# Side-chain replacements in a minibinder against a Lachnospiraceae polyketide cyclase

A surface crowded with carboxylates is awkward to bind, because each acidic group that becomes covered gives up water and needs compensating interactions. The site considered here, on a polyketide cyclase from Lachnospiraceae, poses this problem: glutamates and aspartates lie along its helices and loops, interspersed with threonines and nonpolar residues. The binder is a helical miniprotein of 70 residues.

Target sequence, which may be one domain of the protein: MAISKTRAEFACDIETVWDTVTSLTDYTWRSDVKKIRELRTKGHFIEYRKNGIATKFSTTKFEPLSLYELDMENKNLTGHWQGVFSYQNGITVLELIERVKARNIFMRPFMKLYLKNKQKKYIAYLRKELEALEEEEKGTVQMTYFPEK

Starting binder: DEDAAFRQIERYLRTPVGRRATAERRFRFLQRVFRRLFRRRYGYQGDTALFRQQLQQFYQRFLQRLRRQQ

This is the structural model for those sequences.
Amino acid sequence: MAISKTRAEFACDIETVWDTVTSLTDYTWRSDVKKIRELRTKGHFIEYRKNGIATKFSTTKFEPLSLYELDMENKNLTGHWQGVFSYQNGITVLELIERVKARNIFMRPFMKLYLKNKQKKYIAYLRKELEALEEEEKGTVQMTYFPEK
Amino acid sequence: DEDAAFRQIERYLRTPVGRRATAERRFRFLQRVFRRLFRRRYGYQGDTALFRQQLQQFYQRFLQRLRRQQ
């Protein structure tokens, strides 16, 4: 069992961070993901990575703006993914905790490094996307004065 | 409301970022704006198939709006 935890802070409102992380339809910001296919069972989906790995995810907790938990499995591993969201002083904090067990016994010693690198890439993609979203919304949400109805 | 969402998308398209964006990136902006409307009506637990159906309808209404402004 390998465990990796990471914490990231974003100067971004918590709703935007939550929507970006949890979207099953707007995921192209993750450069390593090819496609997400939702399954018949609600909250279950398959993530197809560009490297050919397909991972089945099953949502185990979905508490908007607070907690998102998934069980995951693919040909290399089984595991659990947890995302904890909070907002303090204009900053959204995301804590990611992943627990995995390698299916291949010879890969188990390398599993923590793999997980750490995967989390690092995910956070980098997320940070780049959130920064782009801020730039795209610049000047589009400013209120123009008009009479109340 | 939907009219406010359309106005936000139109403002985006007039910004330097929006004018330089690819068609895909512009659609993703539209999709993100629509997600906020969808969430208000159906919550965070909305059916993704329903999301895609409603998104396409929203997109077509936006295109019709743009044509009427010609």

All structures and binding effects described here are computed predictions, and none is an experimental measurement.

In the starting model, binder helix 3 presents R25, R28, R32, R36 and R39 to the target's acidic residues. Helix 1 meets target E136 and T140, helix 2 also touches E136, and the loop after helix 3 rests against target F62, P64 and L65. Each step makes replacements in the binder and is compared with the parent, the best design up to that point.

## Step 1: R to A at position 35 and Q to R at position 64

Together these replacements give a predicted gain, and the variant becomes the parent. Binder R35, on helix 3, only grazes target S23 and T25, and A35 has no persistent partner. Position 64, on helix 4, makes no lasting target contact as either Q or R. Elsewhere, binder R11 gains a hydrogen bond and packing with target Q142, and binder R25 settles against target E136. The benefit may be indirect, and it cannot be assigned to either replacement alone.

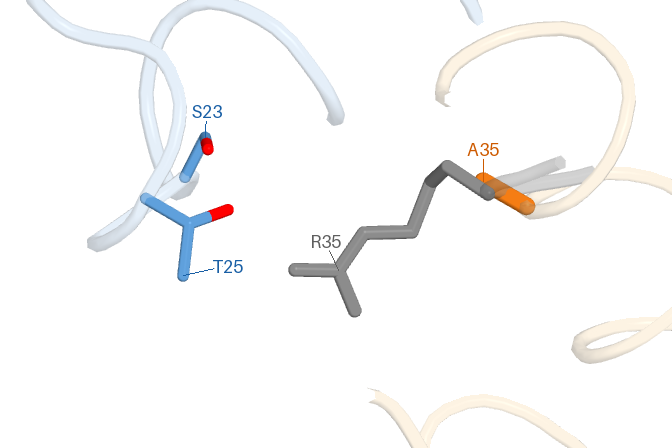
R to A at position 35 near target S23 and T25, with the old side chain in gray, the new one in orange and target residues in blue. Dashes in these pictures mark polar contacts in a single prediction; some don't hold up in repeat predictions, and the text doesn't count them.

## Step 2: R to W at position 28 and R to K at position 36

This variant scores below the parent and is set aside. On helix 3, R28 forms salt bridges with target D26 and E129 and a hydrogen bond to target T28, while binder R36 pairs with target E137. The variant cannot be placed reliably on the target. Tryptophan removes a charge, and lysine offers less extensive hydrogen bonding than arginine, so either could contribute.

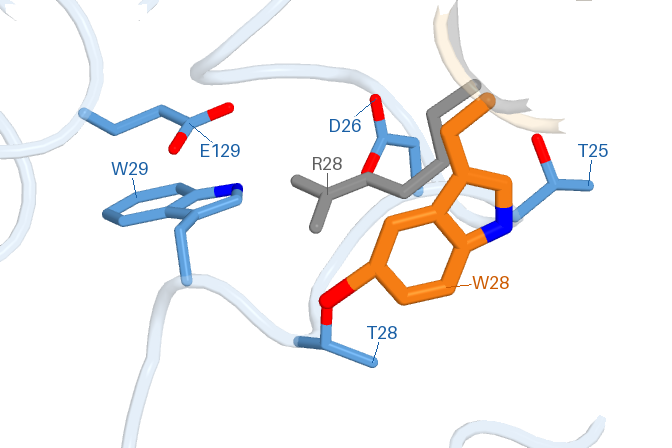
R to W at position 28, with target D26, T28, W29 and E129.

## Step 3: R to A at position 32

Alanine here is predicted to be very harmful. In the parent, R32 extends from helix 3 to lie against target L133 and form salt bridges with target E136 and E137. A methyl group supplies neither the reach nor the charge, which probably explains why no dependable binding mode emerges.

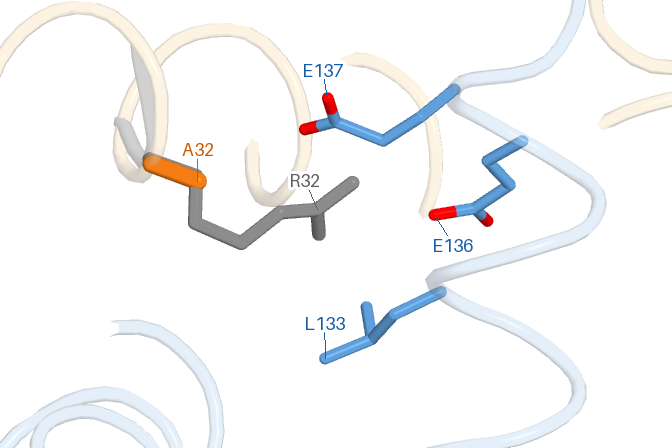
R to A at position 32, overlaid on the parent's pose beside target L133, E136 and E137.

## Step 4: E to R at position 24

The charge reversal brings a large predicted loss. Binder E24, on helix 3, only brushes target T28, yet the R24 variant has no well-defined position on the target. The contacts do not explain this result. Adding positive charge evidently does not guarantee improvement, even against an acidic site.

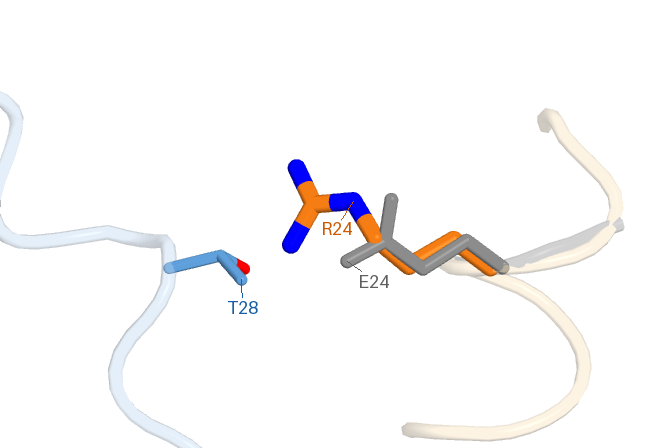
E to R at position 24, overlaid on the parent's pose near target T28.

## Step 5: R to E at position 25 and F to Y at position 29

Predicted affinity decreases sharply with this pair. In the parent's helix 3, R25 bridges to target E129 and E136, and binder F29 rests on target E136 and T140. The variant's placement is uncertain. Glutamate would face like charges, and the tyrosine hydroxyl would need room and a polar partner, but this step cannot separate the effects.

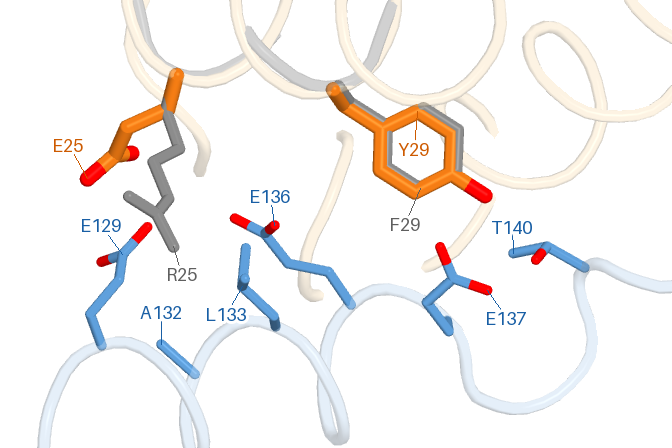
R to E at position 25 and F to Y at position 29, overlaid on the parent's pose with target E129, E136 and T140.

## Step 6: Q to E at position 8

The E8 variant scores far below the parent. Binder Q8, on helix 1, lies against target T140 and hydrogen-bonds to it, whereas the variant yields no credible complex. Glutamate has nearly the same shape but lacks the amide's hydrogen-bond donor, and its negative charge is probably unwelcome beside this acidic stretch of the target.

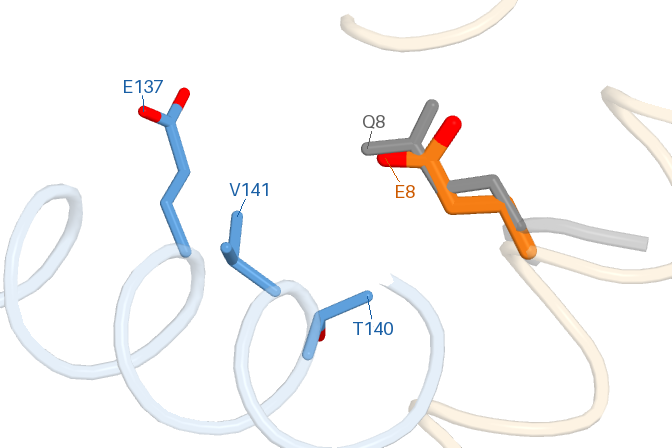
Q to E at position 8, with target E137, T140 and V141.

## Step 7: Q to G at position 45

Glycine is predicted to be helpful and is carried forward with A35 and R64. This loop residue hydrogen-bonds to target K42 through its own backbone, so the bond survives removal of the side chain. Meanwhile, binder R11 loses its hydrogen bond to target Q142, and binder R32 its salt bridge with target E137. These contact changes do not account for the gain. One possibility is that glycine's backbone freedom lets the loop turn with less strain.

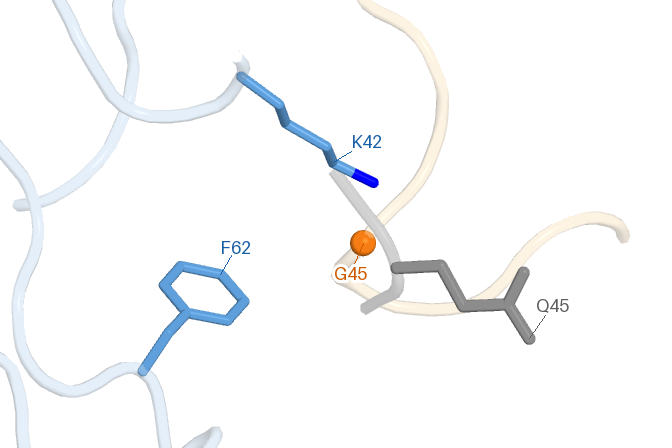
Q to G at position 45, with target K42 and F62.

## Step 8: R to Y at position 25 and G to W at position 45

Introducing both aromatic residues causes a large predicted loss. Tyrosine cannot reproduce the salt bridges from binder R25 to target E129 and E136, and tryptophan may crowd or restrict the loop that bonds to target K42. With the modelled complex unreliable, either replacement could be responsible.

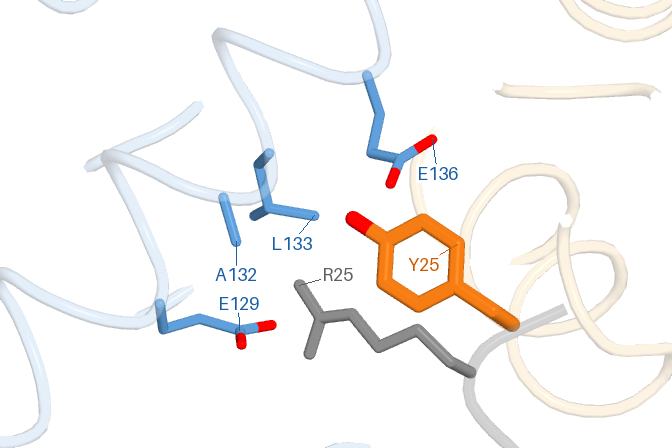
R to Y at position 25, with target E129, A132, L133 and E136.

## Step 9: F to Y at position 51

Predicted affinity decreases greatly on adding this hydroxyl. In the parent, F51 on helix 4 leans against target T25, but Y51 keeps no stable contact with the target. The more polar ring may fit poorly in the same space and shift how the helix sits.

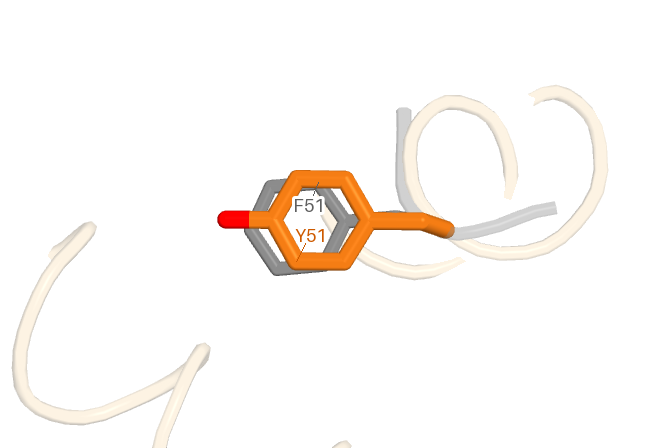
F to Y at position 51, with the old binder overlaid on the new pose and no target residue near enough to draw.

## Step 10: R to E at position 25

On its own, this replacement is predicted to be strongly harmful. A carboxylate takes the place of the cation that pairs with target E129 and E136, and the binder no longer docks convincingly. Lost attraction and added repulsion are both plausible causes. This change would suffice to explain step 5, leaving the effect of tyrosine at position 29 unknown.

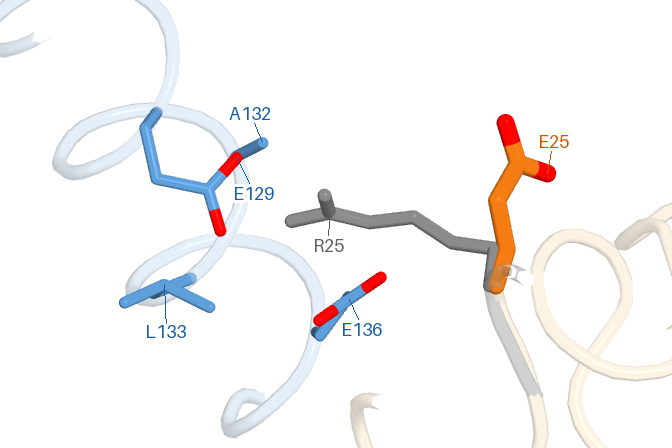
R to E at position 25, overlaid on the parent's pose with target E129, A132, L133 and E136.

## Step 11: R to K at position 32 and G to N at position 45

The combination scores far below the parent. Binder R32 at this stage retains its packing against target L133, and the backbone of binder G45 bonds to target K42. No trustworthy arrangement is found for the variant. Lysine keeps the charge but lacks the flat guanidinium group, while asparagine limits the loop's freedom, and both changes could matter.

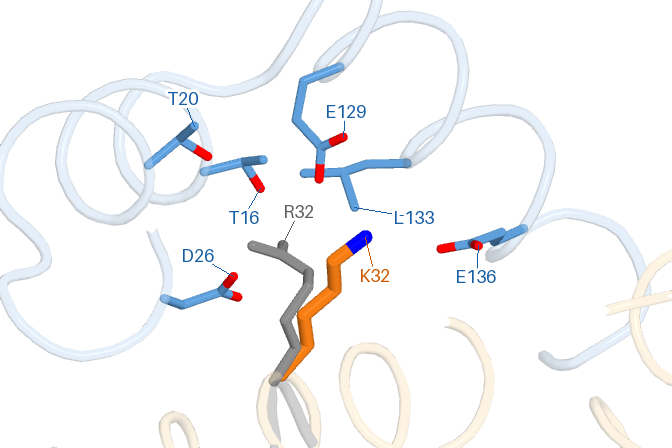
R to K at position 32, overlaid on the parent's pose with target residues including D26, E129, L133 and E136.

## Step 12: G to N at position 45

Asparagine alone gives a predicted loss, so glycine stays. The backbone bond to target K42 persists, but binder Y44 loses its packing with target F62, and binder R28 its salt bridge with target E129. New packing of R28 against target D26 and a salt bridge from binder R52 to target E38 apparently do not compensate. The loss is smaller than in step 11, suggesting that lysine at position 32 carries a cost of its own.

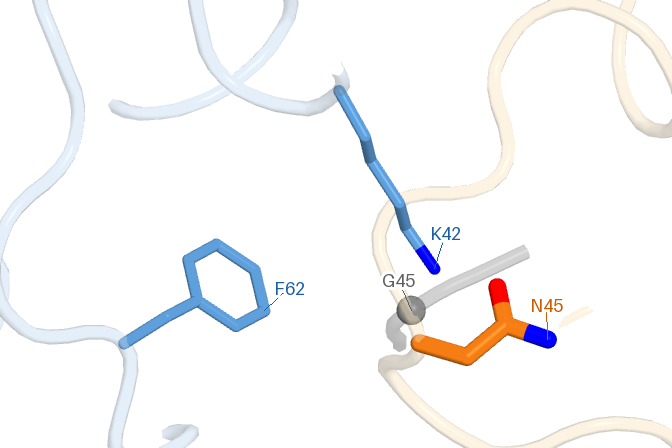
G to N at position 45, with target K42 and F62.

## Step 13: Y to S at position 44

A large predicted loss follows the change to serine. From the binder's loop, Y44 nestles against target W18, F62, P64 and L65, a nonpolar patch in this largely polar site. Serine is too small to cover that surface, a likely reason why the variant has no clear bound orientation.

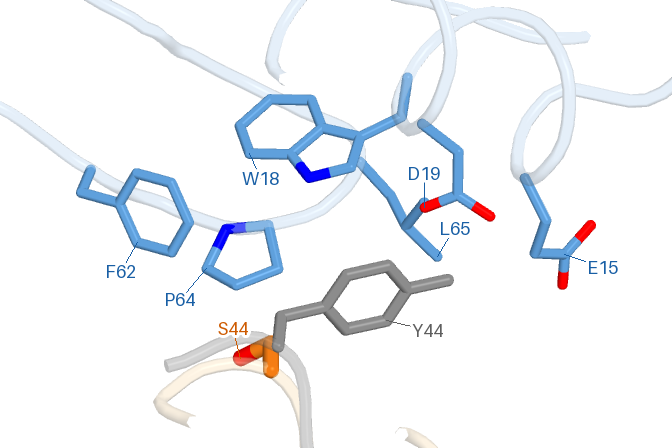
Y to S at position 44, overlaid on the parent's pose with target W18, F62, P64 and L65.

## Step 14: V to F at position 17 and F to Y at position 29

These replacements are jointly predicted to be very harmful. Binder V17, on helix 2, sits against target E135 and E136, and binder F29 against target E136 and T140. The new contacts cannot be read with confidence. Enlarging both side chains may overcrowd the region around target E136, although neither change is tested alone.

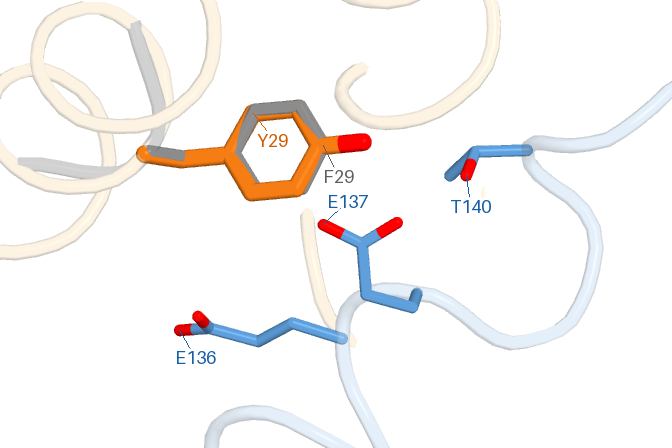
F to Y at position 29, overlaid on the parent's pose with target E136, E137 and T140.

## Step 15: R to N at position 11

With asparagine here, predicted affinity decreases steeply. R11 reaches from binder helix 1 to lie along target T140 and hydrogen-bond to its backbone. Asparagine can also donate hydrogen bonds, but it is uncharged and probably too short to span the gap, and the variant's binding geometry remains unresolved.

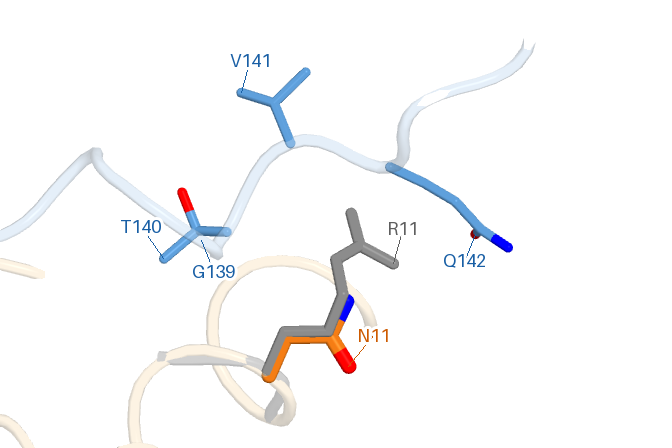
R to N at position 11, overlaid on the parent's pose with target G139, T140, V141 and Q142.

## Step 16: R to F at position 25

Phenylalanine scores far below the parent's arginine. R25 both presses against target E136 and pairs with the charges of target E129 and E136. A ring might offer packing, but it cannot form salt bridges, and no secure placement results. The outcome suggests that bulk is insufficient here.

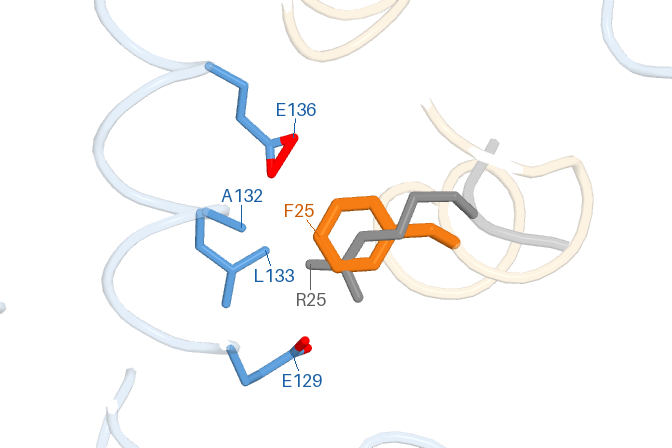
R to F at position 25, with target E129, A132, L133 and E136.

## Step 17: A to Q at position 35

Predicted affinity increases, and Q35 joins G45 and R64 in the parent. Whereas A35 has no consistent target contact, glutamine extends from helix 3 to pack against target D19. Its length and neutral, polar end plausibly suit the surroundings of an aspartate, although no hydrogen bond is seen. Length alone is unlikely to be the reason, since the original arginine only skims target S23 and T25.

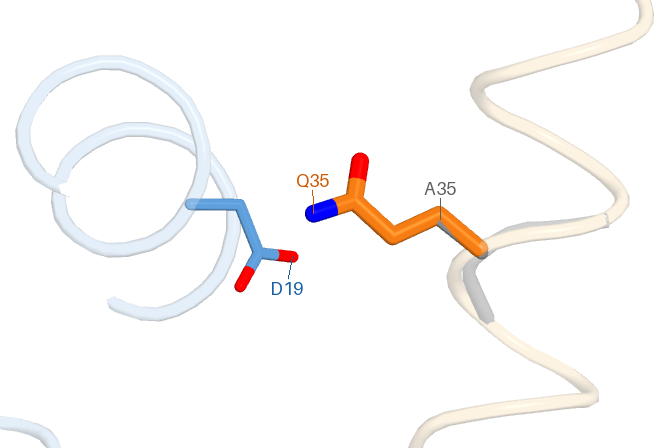
A to Q at position 35, with target D19.

## Step 18: R to L at position 25

Leucine produces a large predicted loss. It has no charge to offer target E129 and E136, and the model gives no firm placement for the binder. Acidic, aromatic and aliphatic replacements all fare badly here, consistent with a need for arginine's salt bridges.

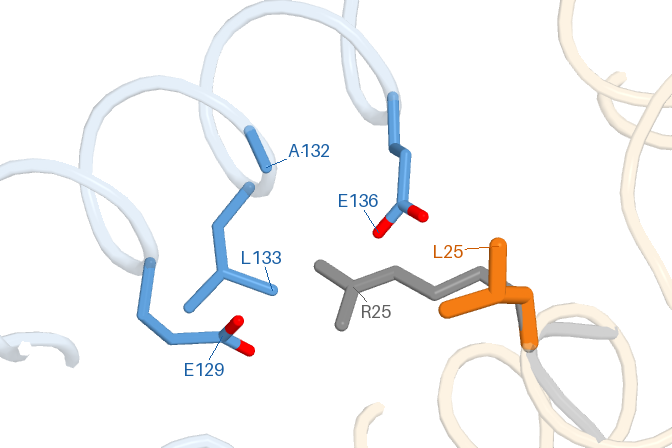
R to L at position 25, overlaid on the parent's pose with target E129, A132, L133 and E136.

## Step 19: Y to R at position 44

This replacement is predicted to be highly harmful, and the parent is retained. It removes the ring that covers target W18, F62, P64 and L65, leaving the complex poorly defined. As both small serine and long, charged arginine lose heavily, the patch appears to prefer a broad, largely nonpolar face.

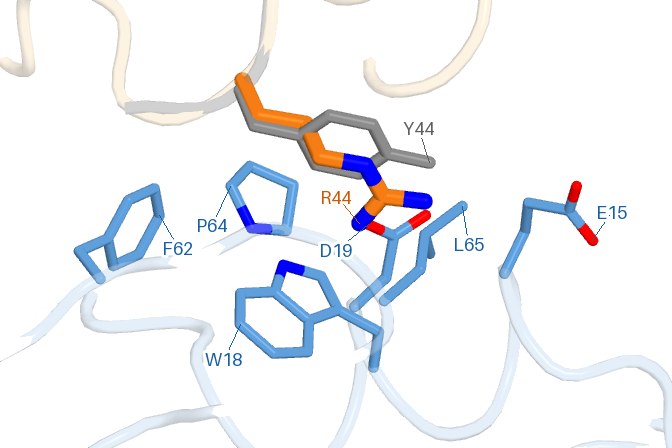
Y to R at position 44, overlaid on the parent's pose with target W18, F62, P64 and L65.

## The design with Q35, G45 and R64

The best design overall comes from step 17. It carries R to Q at position 35, Q to G at position 45 and Q to R at position 64. It scores far above the starting binder, and its interface is predicted with confidence.

Final binder: DEDAAFRQIERYLRTPVGRRATAERRFRFLQRVFQRLFRRRYGYGGDTALFRQQLQQFYQRFLRRLRRQQ

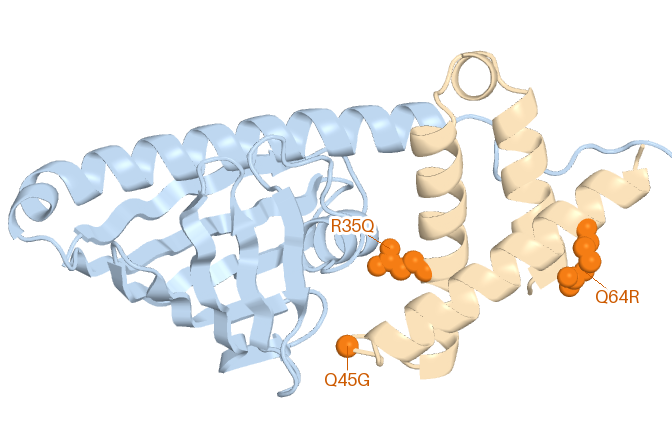
The whole final complex, with the target in pale blue, the binder in pale orange and side chains that differ from the start as orange spheres.

## What this target wants from a binder

The predictions favor arginines placed where helix 3 meets the target's carboxylates. The clearest case is binder R25, opposite target E129 and E136. Arginine is also favored at position 32, although its remaining contact is packing against target L133. Binder R28 and R36 form further salt bridges but are tested only together, and R39, which pairs with target D19, is untested.

Around this charged center, the models favor an aromatic Y44 on the target's W18, F62, P64 and L65 patch, and hydrogen-bond donors with sufficient reach, Q8 and R11, against target T140. They prefer glycine at position 45, glutamine over alanine at 35, and phenylalanine over tyrosine at 51. Any separate contribution from binder R64 is unknown.

The predictions argue against acidic residues at binder positions 8 and 25, nonpolar substitutes for R25, shortening R11 or R32, and removing the ring at 44. Enlarging positions 17 and 29 together is also disfavored, as is arginine at 24, so positive charge appears useful only where it is suitably placed.